# A nanobody against a cold-shock domain protein

The target was a protein from an unclassified Bdellovibrionales bacterium that contains a cold-shock domain, a small β-barrel fold. The site lay on its first strands and the loops beside them, where exposed aromatic rings sit near charged side chains.

Target sequence: MIFGRIKCYFQSRGYGYIEDFSGREVYFYYTSVEGAAPCDIVNGASVCFEVISTGIGLEAQHVKISNML

Starting nanobody (VHH): QVKLEESGGGLVQAGRSLRLSCAASEHISRIDYWGWFRQAPGKERESVAVIAISSGLTSYADSVKGRFTISRDNAKKTLYLQMNSLKPEDTAVYYCAAAGKGIRMEKSWGQGTQVTVSS

Predicted complex (target, then binder):
């Protein structure tokens, strides 16, 4: 489990980036966000998530927005 | 901006324990994340342990899980790192860091405290 904030989310494209506490940039798809509708995903939201390493970078899984926990 | 002051570093034999403290100059309600980083010579600074203040949840680096414990005392505005079973590879400058509320994960940093673990 890792902590971060949504840095930017592109609603028309359905993806965005999280900045974790270490300063790493972590890619996420809206389909990895649990318990929130895509329209409720906002920049600056506090999140917790799991990270996987892909061939092209870091990707977030099981993203939970803290104020919806 | 919050000001952070570390203490408790020093020279210690492997297998021993040390507790670091980080005093905050301002009210901790302005802090969302409060944690410890470390940097060994010639290496990148790495996250060690962090508390999410609103939830109380903690996160640890794999290398310190089961040995280190992060905690805080709100009344004293102090963050702690209890470091047990210290190893020579734990030798580093330890930094306290806090991220406030807002969109960006901008951190305030302490001055650092040296921890040296001898075999």
């Amino acid at each position: 489990m890792i902590f971060g904030r949504i840095k930017c989310y592109f609603q028309s494209r359905g993806y965005g980036y999280i900045e974790d506490f270490s300063g790493r940039e972590v890619y996420f798809y809206y389909t990895s966000v649990e318990g929130a509708a895509p329209c409720d995903i906002v920049n600056g939201a506090s999140v917790c998530f799991e990270v996987i390493s892909t061939g092209i970078g870091l990707e977030a899984q099981h993203v939970k927005i803290s104020n919806m926990l | 901006q919050v000001k952070l002051e570390e203490s408790g570093g020093g020279l210690v034999q492997a297998g021993r324990s040390l507790r670091l403290s980080c005093a905050a100059s301002e009210h901790i309600s302005r802090i969302d994340y409060w944690g410890w980083f470390r940097q060994a010579p010639g290496k990148e600074r790495e996250s060690v342990a962090v508390i999410a203040i609103s939830s109380g949840l903690t996160s640890y680096a794999d290398s310190v899980k089961g040995r280190f414990t992060i905690s805080r005392d709100n009344a004293k505005k102090t963050l702690y790192l209890q470091m047990n079973s210290l190893k020579p590879e734990d030798t580093a400058v330890y930094y306290c860091a806090a991220a406030g509320k807002g969109i960006r994960m901008e951190k305030s940093w302490g001055q650092g405290t040296q921890v040296t673990v001898s075999s």

All structures and effects on binding described here were computed, and none was tested by experiment. Numbering runs sequentially along each chain and follows no antibody scheme.

In the starting model, binder Tyr33 and Val50 lay against target Phe3 and Phe21, while CDR1 and CDR3 converged on target Arg5. Each design was made from, and compared with, the best sequence so far, called the parent sequence.

## The edges of the aromatic patch

The modeled complex suggested that A52G and T58W in CDR2, with K107Y in CDR3, loosened binding relative to the parent sequence. Binder Ala52 had rested on target Phe3, Thr58 had grazed Met1 and Phe3, and Lys107 had lain against Phe21 and hydrogen-bonded to its backbone. The variant could not be placed reliably, so its contacts were unknown and no single mutation could be blamed.

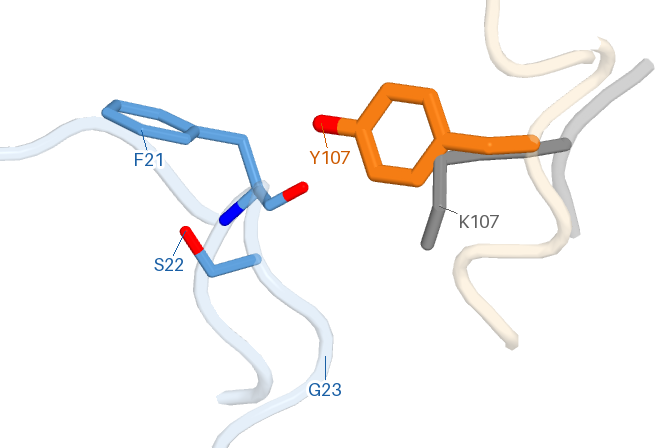
K107Y beside target Phe21, Ser22 and Gly23, with the old side chain gray, the new one orange and target residues blue. Here and below, any dashes link polar atoms that lie close in one sampled model; the text counts only contacts that most of the models share.

The model suggested that S59M in CDR2 left affinity lower than before. Binder Ser59 had touched target Phe3 and hydrogen-bonded to the backbone of Met1. No dependable complex emerged with methionine, whose longer side chain may have lacked room beside the target's N-terminus.

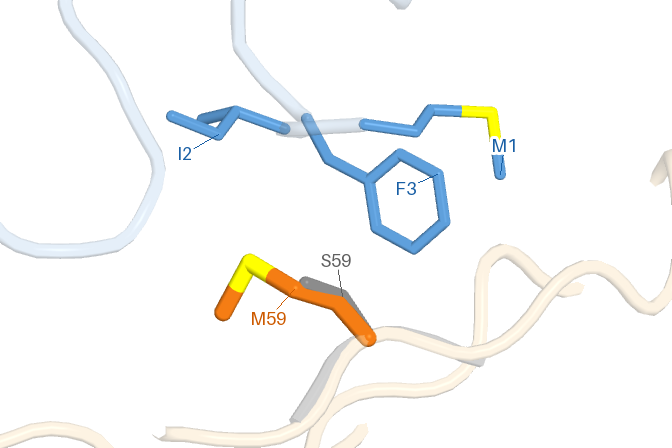
S59M near target Met1, Ile2 and Phe3.

With S54G, also in CDR2, affinity was estimated to be close to that of the parent sequence, which was retained. Neither serine nor glycine made a lasting contact with the target, so there was little to lose or gain directly.

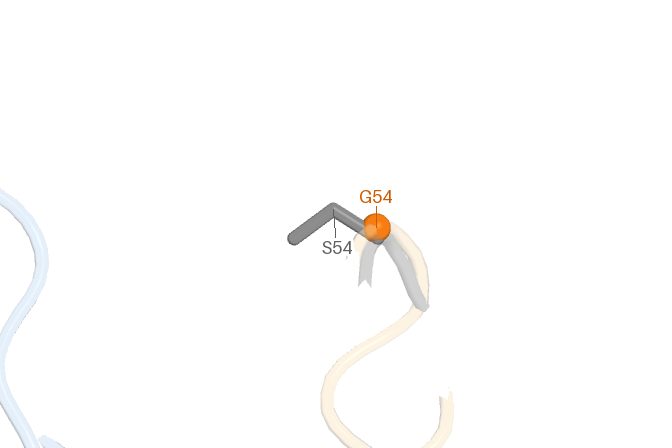
S54G, with no target residue near enough to be drawn.

Judged against the parent sequence, the design carrying A52F and S59W had a looser predicted hold. Both replaced small binder residues on target Phe3 with large rings, and the binding orientation became uncertain. Aromatic rings can stack favorably, but only with space to do so, and crowding was a plausible cause here.

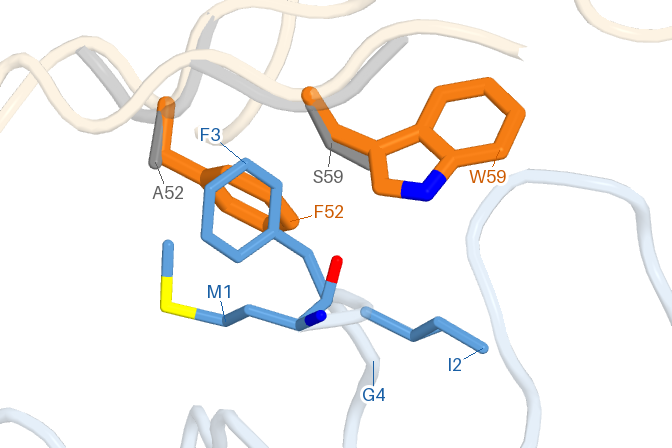
S59W and A52F laid onto the earlier design's pose, with target Met1, Ile2, Phe3 and Gly4.

Modeling suggested that G35D in CDR1, with A97M and K107R in CDR3, weakened binding. All three positions bordered target Phe21: binder Gly35 and Ala97 had only brushed it, while Lys107 had contacted both its ring and its backbone region. No trustworthy arrangement was found. A charge or extra bulk beside the ring might have been responsible, but the effects could not be separated.

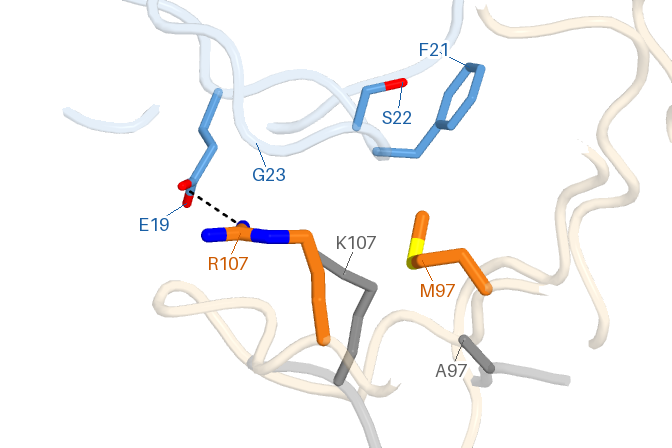
K107R and A97M with target Glu19, Phe21, Ser22 and Gly23.

## CDR3 across Arg5 and Phe21

G102D left the predicted affinity lower than before. Binder Gly102 had hydrogen-bonded to target Arg5 through its backbone, and the aspartate variant did not settle into a clear position. Although an acid near arginine looks attractive, glycine can adopt backbone angles that other residues resist, and the loop may have depended on them.

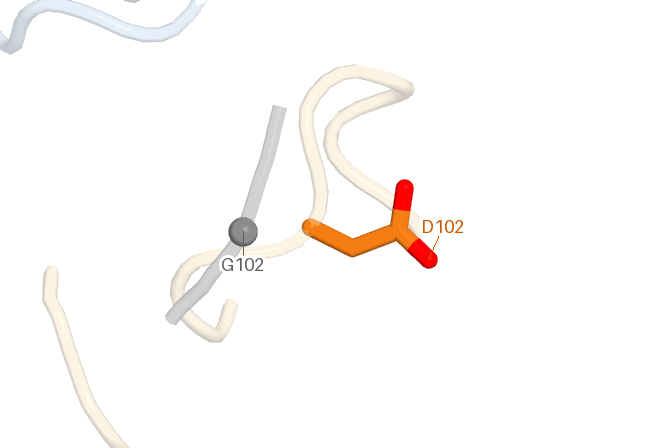
G102D, shown without target residues because none lay close enough.

The A99W design's affinity was estimated to be about that of the parent sequence, and the mutation was not kept. Binder Ala99 had touched only target Phe21, whereas tryptophan also reached Gly4, Arg5, Glu19 and Asp20, and binder Tyr33 gained packing on Gly4. However, binder Met105 lost its packing on Gly4 and Glu19, and Arg104 lost its backbone hydrogen bond to Arg5. The large ring apparently took over surface that was already covered.

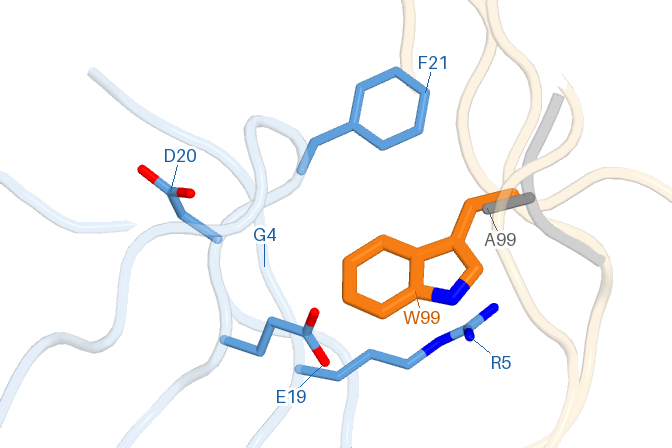
A99W against target Gly4, Arg5, Glu19, Asp20 and Phe21.

Compared with the parent sequence, M105H gave a looser computed grip. Binder Met105 had stretched across target Gly4, Arg5, Glu19, Asp20 and Phe21, with a hydrogen bond from its backbone to Glu19. With histidine, the complex could not be modeled with confidence. A rigid, polar ring probably could not follow this surface as flexible methionine did.

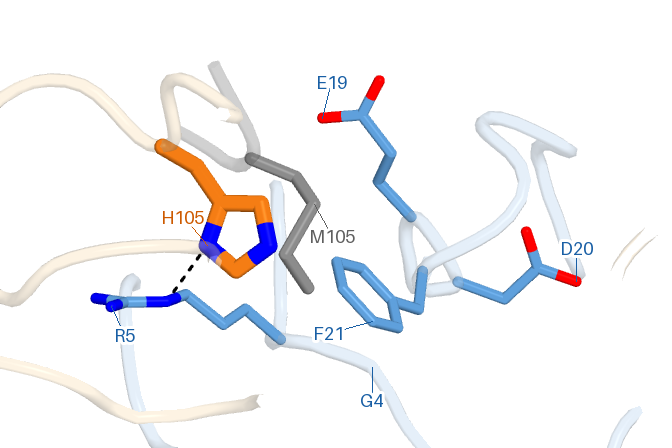
M105H among target Gly4, Arg5, Glu19, Asp20 and Phe21.

## The contacts on Phe3 and its neighbors

The model indicated that V50T in CDR2, with K101T and R104K in CDR3, loosened binding. Binder Val50 had bridged target Phe3 and Phe21, Lys101 had skimmed Arg5, and the backbone of Arg104 had hydrogen-bonded to Arg5. The variant's placement was unresolved. Threonine resembles valine in shape but would bring a hydroxyl against the two rings, a possible cost that this triple mutation did not isolate.

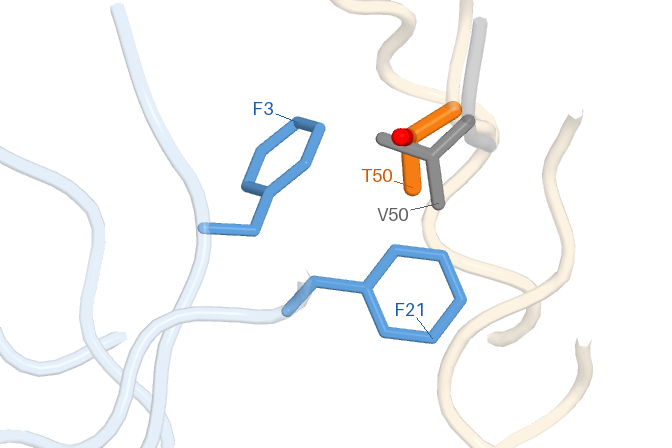
V50T next to target Phe3 and Phe21.

V50F alone was predicted to leave affinity lower than before. Valine's contacts with target Phe3 and Phe21 gave way to a model too uncertain to interpret. Since phenylalanine is also nonpolar, the likely problem was its size or shape.

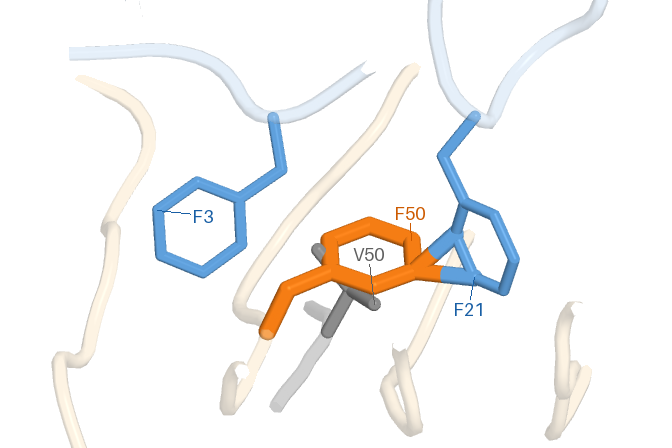
V50F facing target Phe3 and Phe21.

For D32A in CDR1, estimated affinity fell below that of the parent sequence. Binder Asp32 had formed a salt bridge with target Arg5, and the alanine variant yielded no credible complex. A methyl group offers neither charge nor hydrogen bonds, so the arginine had presumably lost a useful polar partner.

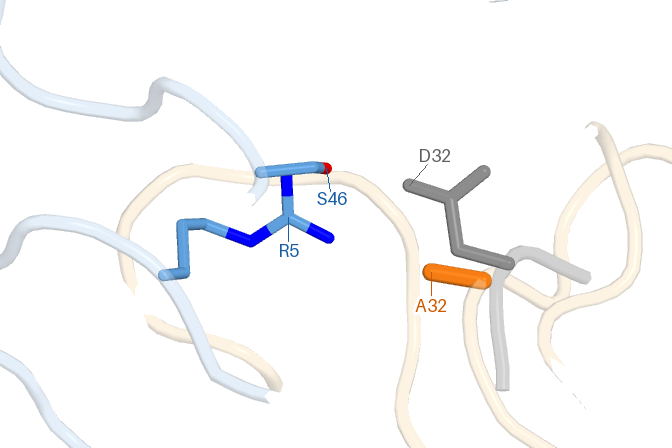
D32A near target Arg5 and Ser46.

Judged against the parent sequence, the Y33F design had a firmer predicted hold, and it became the new parent sequence. Binder Tyr33 had packed on target Phe3 and Phe21 and hydrogen-bonded to the backbone of Gly4. Phenylalanine gave up that bond, kept both ring contacts, and packed on Gly4 and Ser46, while binder Ile103 gained target Lys7 and Asn43. The ring seemed to matter more than its hydroxyl.

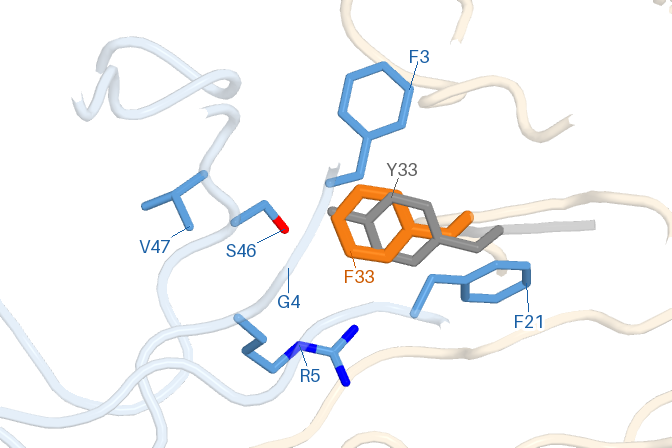
Y33F with target Phe3, Gly4, Arg5, Phe21, Ser46 and Val47.

The modeled complex suggested that the reversion F33Y, combined with A99V and R104S, did not appreciably change binding, so the Phe33 parent sequence stayed. Binder Tyr33 regained its bond to target Gly4 but lost Ser46. Binder Val99 still touched Phe21, and Ser104 kept the backbone bond to Arg5, which needs no particular side chain. Elsewhere in the binder, Asp32 gained packing on Arg5, Ile103 lost its new contacts, and Met105 lost its bond to Glu19. The contacts did not explain the tie, but tyrosine was evidently tolerable in this combination.

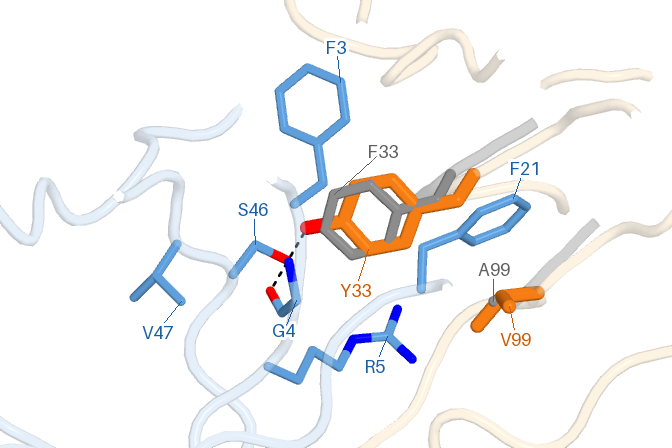
F33Y and A99V with target Phe3, Gly4, Arg5, Phe21, Ser46 and Val47.

## The target's termini and Arg5

The model suggested that S54G with S59G left affinity higher than before, and both were carried forward. Binder Gly59 lost serine's hydrogen bond to target Met1 and only brushed Met1 and Phe3, while position 54 shifted its faint contact from Asn67 to Met68 and Leu69. Binder Phe33 lost target Ser46, but Ser55 now packed on Leu69 and formed a backbone-to-backbone hydrogen bond with Met68. The glycines may have let CDR2 settle against the target's C-terminal tail. Because S54G alone had made no clear difference in an earlier background, the gain probably involved S59G or the pairing.

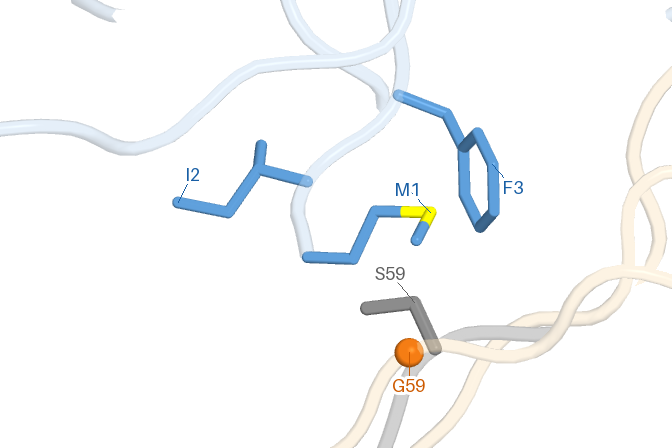
S59G beside target Met1, Ile2 and Phe3.

With D32Q, K101R and I103G, affinity was estimated to be far higher than that of the parent sequence, which this design replaced. Binder Gln32 exchanged the salt bridge for hydrogen bonds to target Arg5, Ser46 and the backbone of Leu69, and also packed on Leu69. Binder Arg101 bonded to the Leu69 backbone too, where lysine had only grazed Arg5. Binder Gly103 gave up isoleucine's contact with target Gly44 and lightly touched Arg5. The wider polar network plausibly explained the gain, though credit belonged to the three mutations together. A negative charge at position 32 was evidently dispensable.

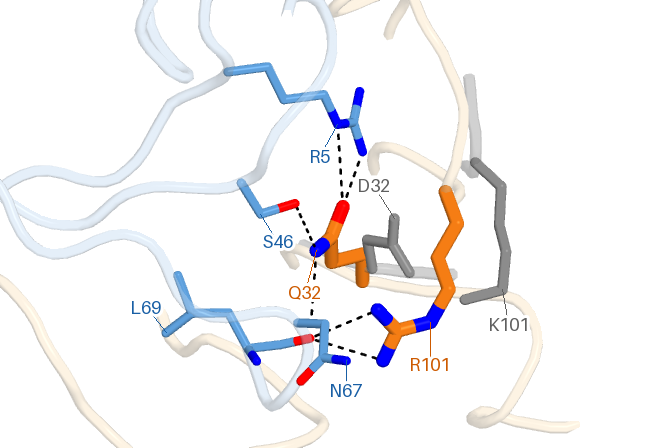
D32Q and K101R with target Arg5, Ser46, Asn67 and Leu69.

Against this parent sequence, the design with Q32N and G100P had a looser predicted hold and was set aside. Binder Asn32 kept the bonds to target Arg5 and Ser46 but lost both contacts with Leu69. Binder Pro100 preserved the backbone bond to Arg5, and Phe33 gained packing on Gly4. Asparagine, one methylene shorter than glutamine, apparently fell short of the tail, although stiffening by proline could also have contributed.

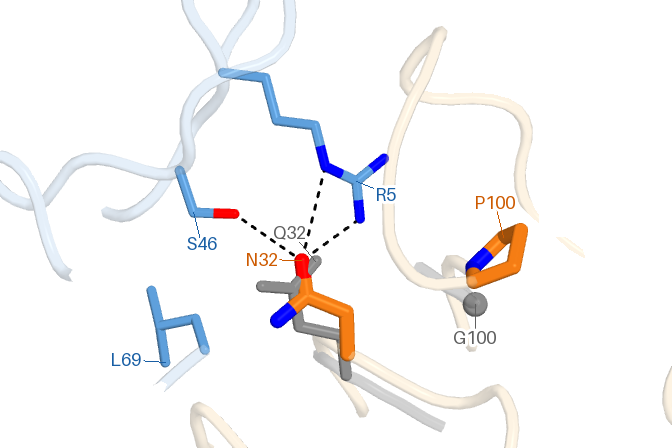
Q32N and G100P with target Arg5, Ser46 and Leu69.

The modeled complex suggested that R101K with G103P loosened binding greatly. Binder Lys101 lost arginine's bond to target Leu69 and instead bonded to Arg5 through its backbone, while Pro103, like glycine, scarcely met Arg5. Binder Arg104 lost its bond to Arg5, and Met105 lost its packing on Gly4 and its bond to Glu19. New contacts from binder Phe33 to Gly4, Ala97 to Phe21, and Lys107 to Glu19, the last a salt bridge, did not compensate. Losing the link to the tail, distorting CDR3 with proline, or both could have caused the drop.

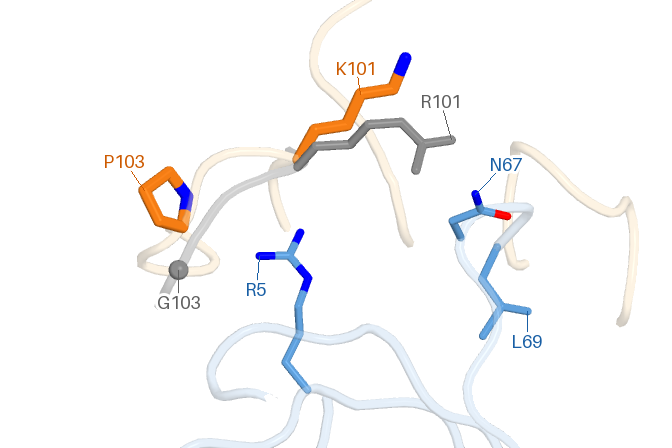
R101K and G103P with target Arg5, Asn67 and Leu69.

## What the target asks of a binder

The best design carried D32Q, Y33F, S54G, S59G, K101R and I103G. Its interface was modeled with confidence, and its predicted binding was far better than that of the starting nanobody.

Final sequence: QVKLEESGGGLVQAGRSLRLSCAASEHISRIQFWGWFRQAPGKERESVAVIAIGSGLTGYADSVKGRFTISRDNAKKTLYLQMNSLKPEDTAVYYCAAAGRGGRMEKSWGQGTQVTVSS

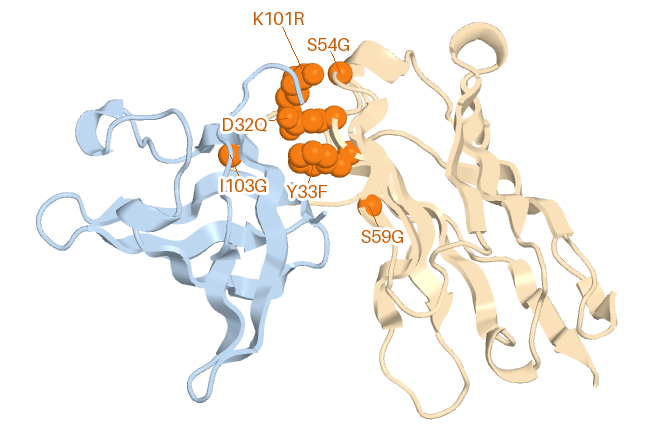
The final complex, with the target pale blue, the binder pale orange and the side chains that differ from the start as orange spheres.

The predictions favored a closely fitted nonpolar surface over target Phe3 and Phe21: an aromatic ring at binder position 33, preferably phenylalanine, compact Val50 and Ala52, and flexible Met105 reaching toward target Glu19. Binder Phe37, Leu57 and Lys107 completed this surface, though none was varied alone.

At target Arg5, they favored hydrogen bonds from the CDR3 backbone at positions 100, 102 and 104, with glycine at 102 and a polar partner at position 32. At the target's tail, they favored long hydrogen-bonding side chains, binder Gln32 and Arg101, in combination with Gly103, along with a glycine-rich CDR2 that brought Ser55 to target Met68 and Leu69.

The predictions argued against bulk at binder positions 50 and 59 and probably 52, and against Ala32, Asp102 and His105. Both designs that put proline into CDR3 while shortening a side chain that reached the tail also fared worse. Larger residues at position 99 were tolerated but brought no predicted gain.